# Substitutions in a minibinder against a cupin domain-containing protein

The target was a bacterial cupin domain-containing protein.

Target sequence: MTSATVTRWDDLPEEPMRGGITRRFVYSDRLMVAEIRMRKGDVVPAHRHENEQFTYVLTGSMLFLLGEDQTEERLVQAGEIIQLPSNLLHSATALEDVFELDVFNPYRADWVGGDDRYLRSNS

Starting binder sequence: MEYFYVYIPEAGVGNPDALIDPKKPPRPVKKEKGIELREYPFTREQLDKFIEDYVFDSEAEEFREAAENGEVPVANLAGI

Backbone model:
Amino acid sequence: MTSATVTRWDDLPEEPMRGGITRRFVYSDRLMVAEIRMRKGDVVPAHRHENEQFTYVLTGSMLFLLGEDQTEERLVQAGEIIQLPSNLLHSATALEDVFELDVFNPYRADWVGGDDRYLRSNS
Amino acid sequence: MEYFYVYIPEAGVGNPDALIDPKKPPRPVKKEKGIELREYPFTREQLDKFIEDYVFDSEAEEFREAAENGEVPVANLAGI
Repeated sequence: MTSATVTRWDDLPEEPMRGGITRRFVYSDRLMVAEIRMRKGDVVPAHRHENEQFTYVLTGSMLFLLGEDQTEERLVQAGEIIQLPSNLLHSATALEDVFELDVFNPYRADWVGGDDRYLRSNS
Repeated sequence: MEYFYVYIPEAGVGNPDALIDPKKPPRPVKKEKGIELREYPFTREQLDKFIEDYVFDSEAEEFREAAENGEVPVANLAGI
């Protein structure tokens, strides 16, 4: 990116993932910011990724389970941020309808993988 | 026992480890456009669970059909 860009969330496609979970995102060669919506009861099952992740819950609340045995609980309410280190196993349940933002570093190549727009490394 | 093979991106995504039969470990990585993939052998029950839990709803039928036909599909993980 050779200059500043302004992007409106509403101009980006809202993509269904699973159940009531949707995503929108912008990214660069280093960072990704994603807008995520979940319906009460939606679950992201336990997984890990190398991307460091900050999750900022804007409305609603989420229960995270952490670690290989999924026994460490973290309740994240509106106005709070959870910071997930690289490769920490995590799952999350929406306890209410959720609107949240995620920051990933590096960007989620798997979300744009198979698409050669970015992986071509055009610089 | 019948196995269905899938590619899951290594590094940065996925938690298929709970689904791995220790007697049938993932095969070595394959690189595609700089992305490392591991080939996982799933039983039918493991394939069903993996699709339900990790595969985008819009891709689920095509992914299942590919695996059942002996193609080794690449998972786009719906993890956050």

All structures and effects described here were predicted by computation, and none was measured in an experiment.

Round 1. In the P73Y and G79V variant, the binder's predicted hold on the target was far stronger. Gly79, in the binder's C-terminal loop, had offered only backbone hydrogen bonds to target Arg108 and Trp111. Valine kept the first and added packing against target Val44, Pro45 and His47. Pro73 had made no steady contact, and tyrosine only grazed target Arg117, Tyr118 and Leu119. Filling the space beside the glycine plausibly helped, but the pose also shifted, and neither substitution was tested alone. Both were carried forward in the running best.

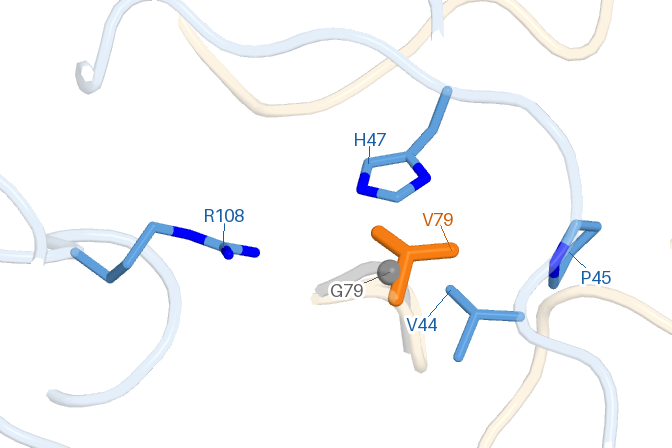
G79V beside target Val44, Pro45, His47 and Arg108, with the old side chain in gray, the new one in orange and target residues in blue. The close-ups each come from a single predicted structure, whose polar contacts are dashed; only those that persist from model to model count as bonds in the text.

Round 2. Here is what E59S did to this binder: it lowered predicted affinity. Glu59, in the second helix, had formed a salt bridge with target Arg117, whereas the short, neutral serine found no lasting partner. Losing that charge pair probably contributed, although contacts also rearranged elsewhere. Glu59 stayed.

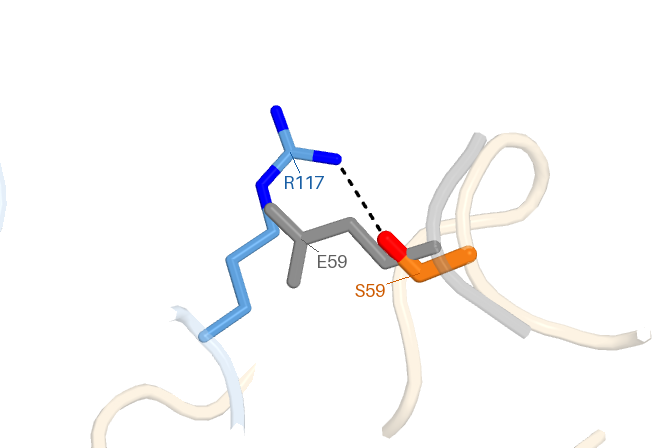
E59S shown with target Arg117.

Round 3. Incorporating A78M reduced the computed affinity. Ala78, in the C-terminal loop, had rested against target Met17, and methionine extended that contact to Arg18 and Ile21. Next door, however, binder Val79 lost its packing with target Val44 and Pro45 and its hydrogen bond to Arg108. The longer side chain may have gained its contacts at its neighbor's expense, and it was not kept.

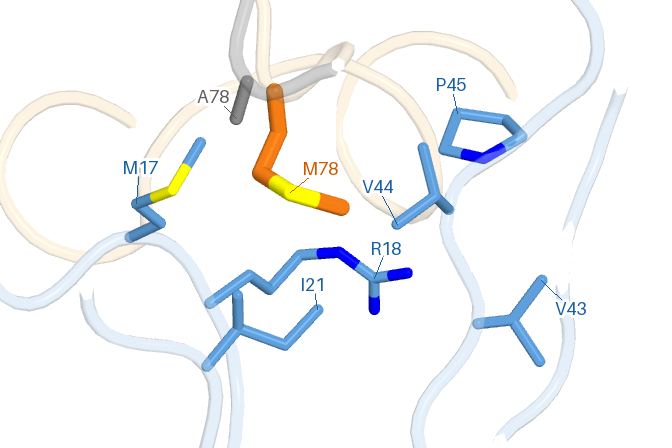
A78M among target Met17, Arg18, Ile21, Val44 and Pro45.

Round 4. The substitution modeled here was G70H, and it appeared to enhance binding to the target. Neither glycine nor histidine made steady contact from this loop position. Elsewhere, binder Glu52 regained a backbone hydrogen bond to target Arg18, while binder Val13 left target His49. Histidine permits fewer backbone shapes than glycine and might have steadied the loop, but the contacts gave no clear explanation. His70 joined the running best.

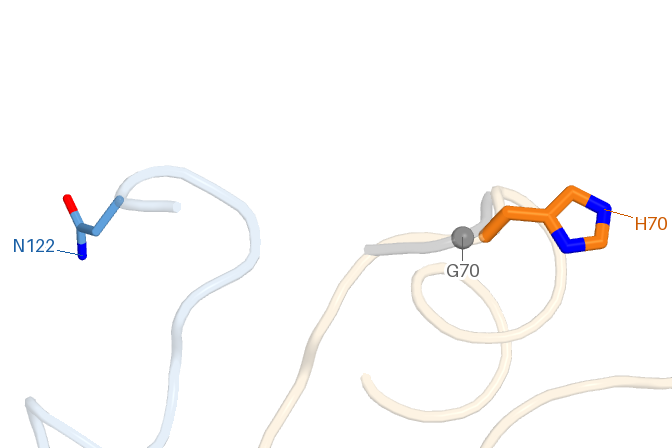
G70H shown with target Asn122.

Round 5. With D53W and V74Q swapped in, the design ended up a weaker binder in the prediction. In the first helix, Trp53 preserved the aspartate's backbone hydrogen bond to target Arg18 and added contact with Pro45. In the loop, Val74 had paired backbone to backbone with target Arg117 and leaned on Leu119. Glutamine instead bonded to the backbone of target Asp116 and lay against Arg117. Giving up the backbone pairing and a nonpolar contact may have been costly, though the two substitutions could not be judged separately. Neither was kept.

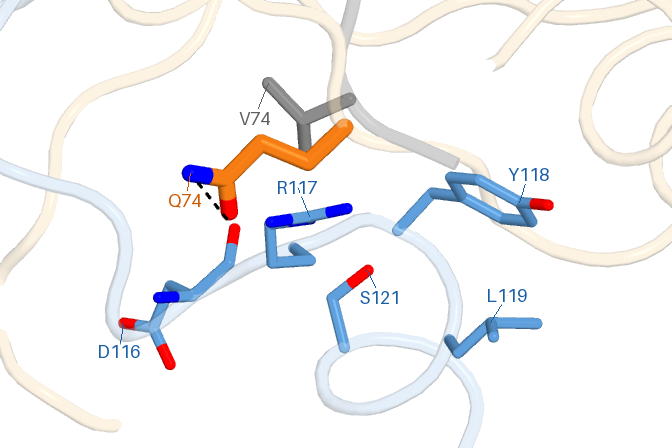
V74Q alongside target Asp116, Arg117, Tyr118 and Leu119.

Round 6. F56W and N76H together greatly weakened predicted binding to the target. Of these two loop residues, Phe56 had nestled against target Met17 and Arg23, while Asn76 had only brushed target Asp110. The variant could not be placed reliably on the target, so its contacts were unknown. The larger tryptophan ring may not have fitted the phenylalanine's site, but the histidine could also have been responsible. The running best was unchanged.

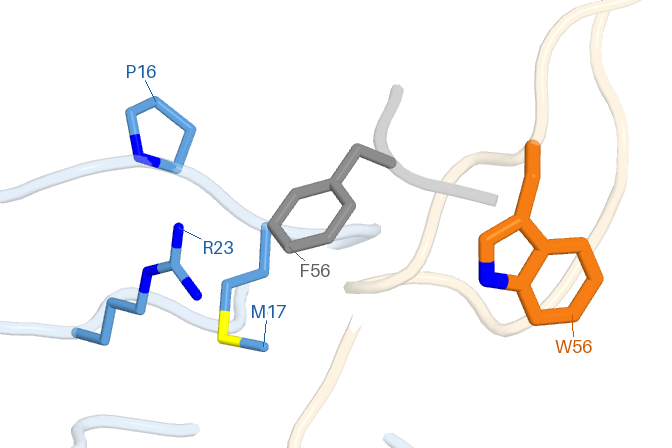
F56W laid onto the earlier design's pose, near target Pro16, Met17 and Arg23.

Round 7. In the D53E and Y73L variant, the modeled hold on the target was weaker. Glu53 kept both the negative charge and the backbone hydrogen bond to target Arg18. Tyr73, which by now lay against target Tyr118, gave way to a leucine that packed and paired backbones with target Leu119. Binder Pro16 also lost target Ala46 and Leu89, and binder Val79 lost its bond to target Arg108. The missing aromatic contact was one possible cause, which this pair could not establish. Both substitutions were dropped.

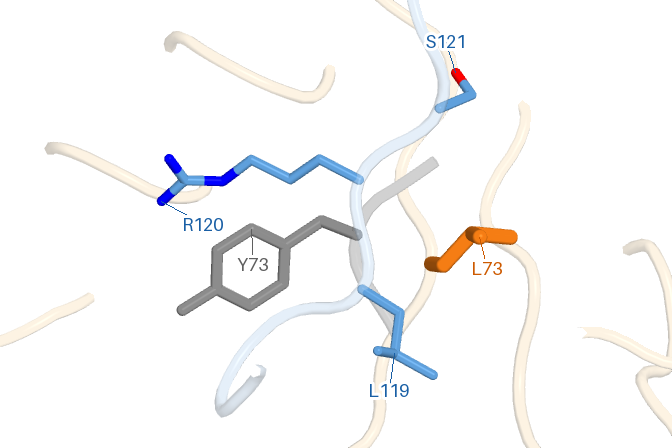
Y73L near target Leu119, Arg120 and Ser121, with the old binder laid onto the new pose.

Round 8. As for what V79L did to this binder, it lowered the expected affinity. Leucine retained the valine's contacts with target Pro45, His47 and Arg108 but missed Val44, and binder Pro16 again came away from target Ala46 and Leu89. Both side chains are hydrophobic, so shape probably mattered: valine is shorter and branches closer to the backbone. Val79 remained.

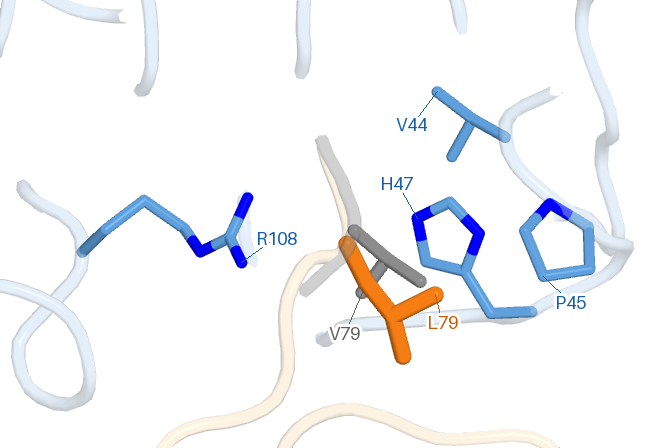
V79L beside target Val44, Pro45, His47 and Arg108.

Round 9. Incorporating E52L and E62N was predicted to reduce affinity. In the first helix, Glu52's backbone hydrogen bond to target Arg18 dwindled to a glancing touch from leucine. In the second, Glu62 had skimmed target Tyr118 and Arg120, and asparagine made no steady contact. Each substitution removed a negative charge near a target arginine, which may have reduced attraction, though their separate effects were unknown. Both glutamates stayed.

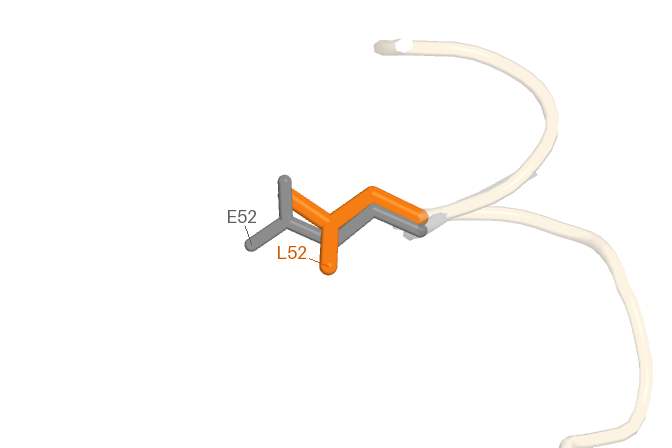
E52L, with no target residue close enough to be drawn.

Round 10. The model in this case carried Y73D, which appeared to impair binding. The loop tyrosine's packing against target Tyr118 disappeared, and aspartate barely reached target Arg120, forming no salt bridge. Binder Pro16 and Val79 also lost packing. A small charged group seemed a poor replacement for a broad ring, even with an arginine nearby, and Tyr73 was retained.

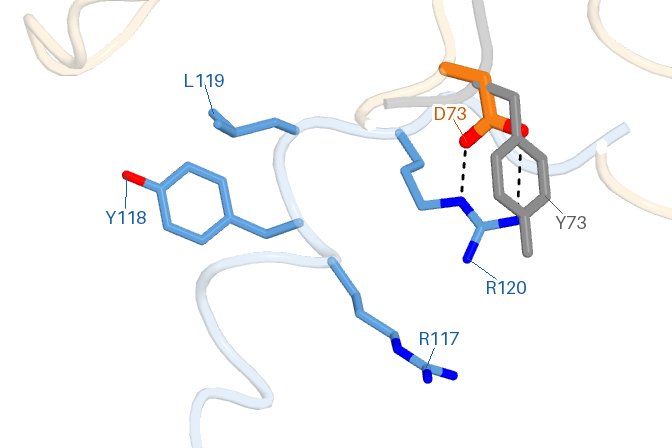
Y73D alongside target Arg117, Tyr118, Leu119 and Arg120.

Round 11. Swapping in A78G left the design a weaker predicted binder. Without the alanine's methyl group, the contact with target Met17 vanished. Glycine made a backbone hydrogen bond to target Arg18, but binder Glu52 lost its own bond to that residue. Together with A78M, this suggested that the site suited a small nonpolar side chain better than a long one or none at all. Ala78 stayed.

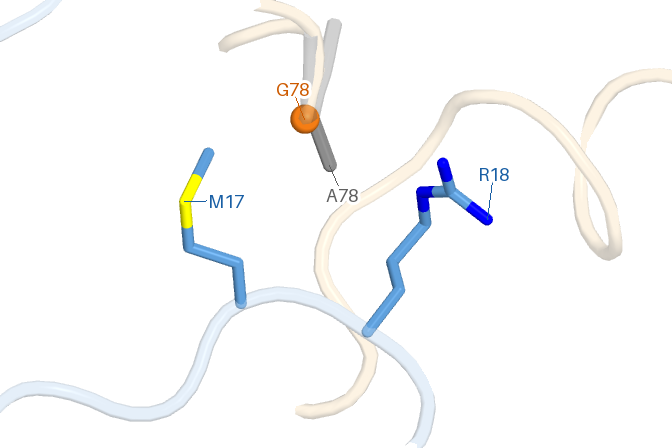
A78G beside target Met17 and Arg18.

Round 12. A66D sharply weakened computed binding to the target. Ala66, in the second helix, had no steady target contact, and the variant gave no trustworthy pose, so contacts could not explain the result. Aspartate is less favorable in helices than alanine and is costly to bury, so it might have disturbed the binder's own structure. It was not carried forward.

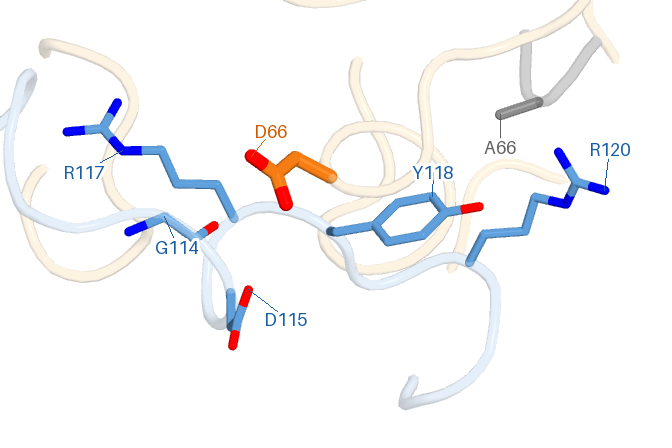
A66D laid onto the earlier design's pose, near target Asp115, Arg117, Tyr118 and Arg120.

Round 13. In the variant with Y73L alone, the binder's predicted hold was weaker. Leucine only grazed target Tyr118 and Leu119, where tyrosine had packed against Tyr118. New contacts from binder Asp53, Ala78 and Ile80 did not compensate. With leucine and aspartate both falling short, the tyrosine's aromatic ring seemed to supply something that neither hydrophobicity nor charge alone could. The running best kept Tyr73.

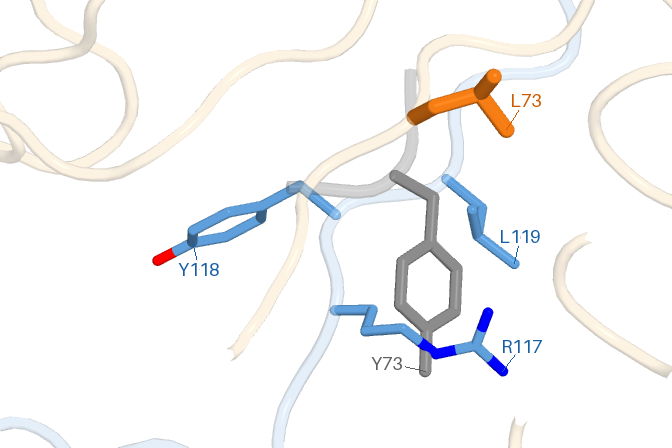
Y73L alongside target Arg117, Tyr118 and Leu119.

Round 14. Here is what N15L did: it raised the modeled affinity. Neither the asparagine in the running best nor the new leucine made steady target contact, but their neighbors changed. Binder Val13 traded target Asp110 for His47, and binder Asp17 gained a backbone hydrogen bond to target Glu68, despite their like charges. The benefit was probably indirect, perhaps through a change in the loop's shape. Leu15 entered the running best.

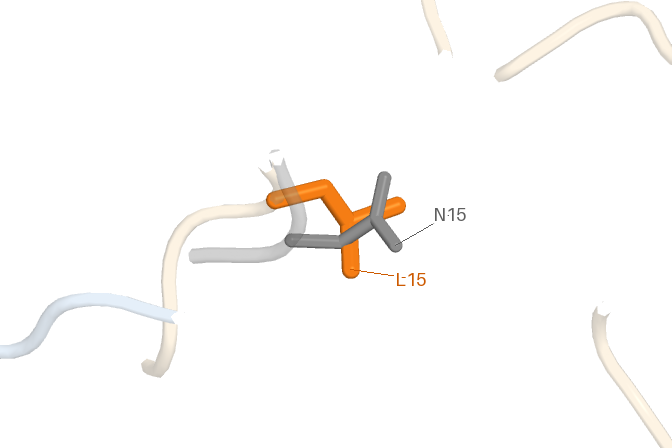
N15L, with no target residue near enough to appear.

Round 15. Incorporating D17N cut predicted affinity by a large margin. Binder Asp17 had packed against target Glu68 and made a backbone hydrogen bond to it. Asparagine removed the like-charge pairing but held no steady contact. The pose shifted, and binder Val72, Tyr73 and Val74 lost their packing with target Leu119, Tyr118 and Arg117, respectively. The aspartate may have helped position the whole binder, outweighing any local repulsion, and it was retained.

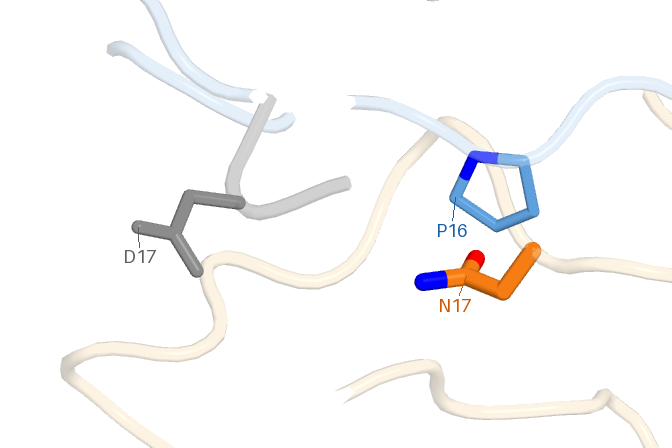
D17N near target Pro16, with the old binder laid onto the new pose.

Round 16. V72E left predicted binding to the target about unchanged. The loop valine had rested on target Leu119, while glutamate only brushed target Arg120 and Ser121, and binder Val74 lost its packing with target Arg117. Either those contacts mattered little or the nearby positive charge offset their loss. The running best kept Val72.

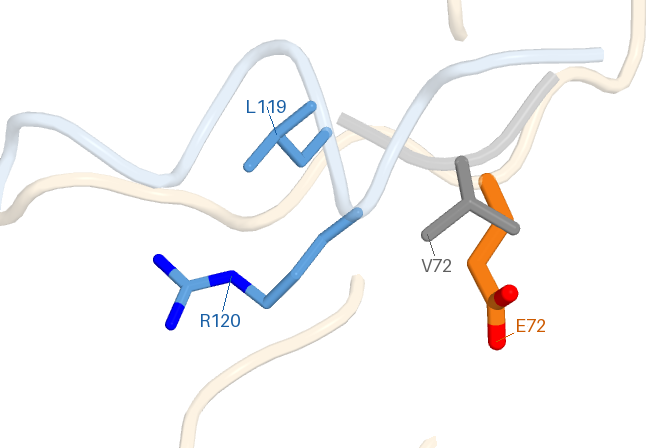
V72E beside target Leu119 and Arg120.

The best design overall came from round 14. It carried N15L, G70H, P73Y and G79V, and was predicted to bind far better than the start, with a confidently modeled interface.

Final binder sequence: MEYFYVYIPEAGVGLPDALIDPKKPPRPVKKEKGIELREYPFTREQLDKFIEDYVFDSEAEEFREAAENHEVYVANLAVI

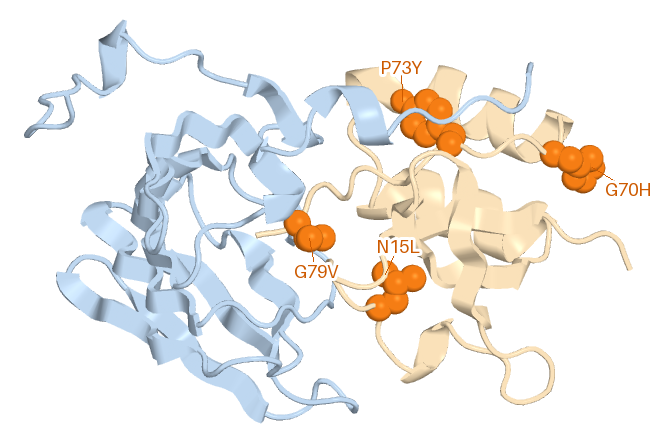
The whole final complex, with the target in pale blue, the binder in pale orange and the side chains that differ from the start as orange spheres.

The predictions favored a closely fitted, nonpolar C-terminus on the binder: a small Ala78 against target Met17, and a compact, branched Val79 against target Val44, Pro45 and His47. Binder Ile80, which was never varied, reached target Met17, Ile36, Val44 and Trp111. Earlier in that loop, the preference was for an aromatic Tyr73 against target Tyr118, with binder Val74 pairing backbones with target Arg117. Binder position 72 tolerated either valine or glutamate.

Elsewhere, the favored design placed binder Phe56 against target Met17 and Arg23, binder Tyr54 and Pro16 around target Pro45 and Ala46, and the binder's acidic Glu52, Asp53 and Asp57 around target Arg18. The predictions also favored keeping binder Asp17 and Glu59, along with Leu15, Ala66 and His70, three residues that mattered without steadily touching the target. They argued against longer side chains at binder positions 78 and 79, glycine at 78, losing the ring at 73 and aspartate at 66. They also cautioned against neutralizing Asp17 merely because it sat near a like charge.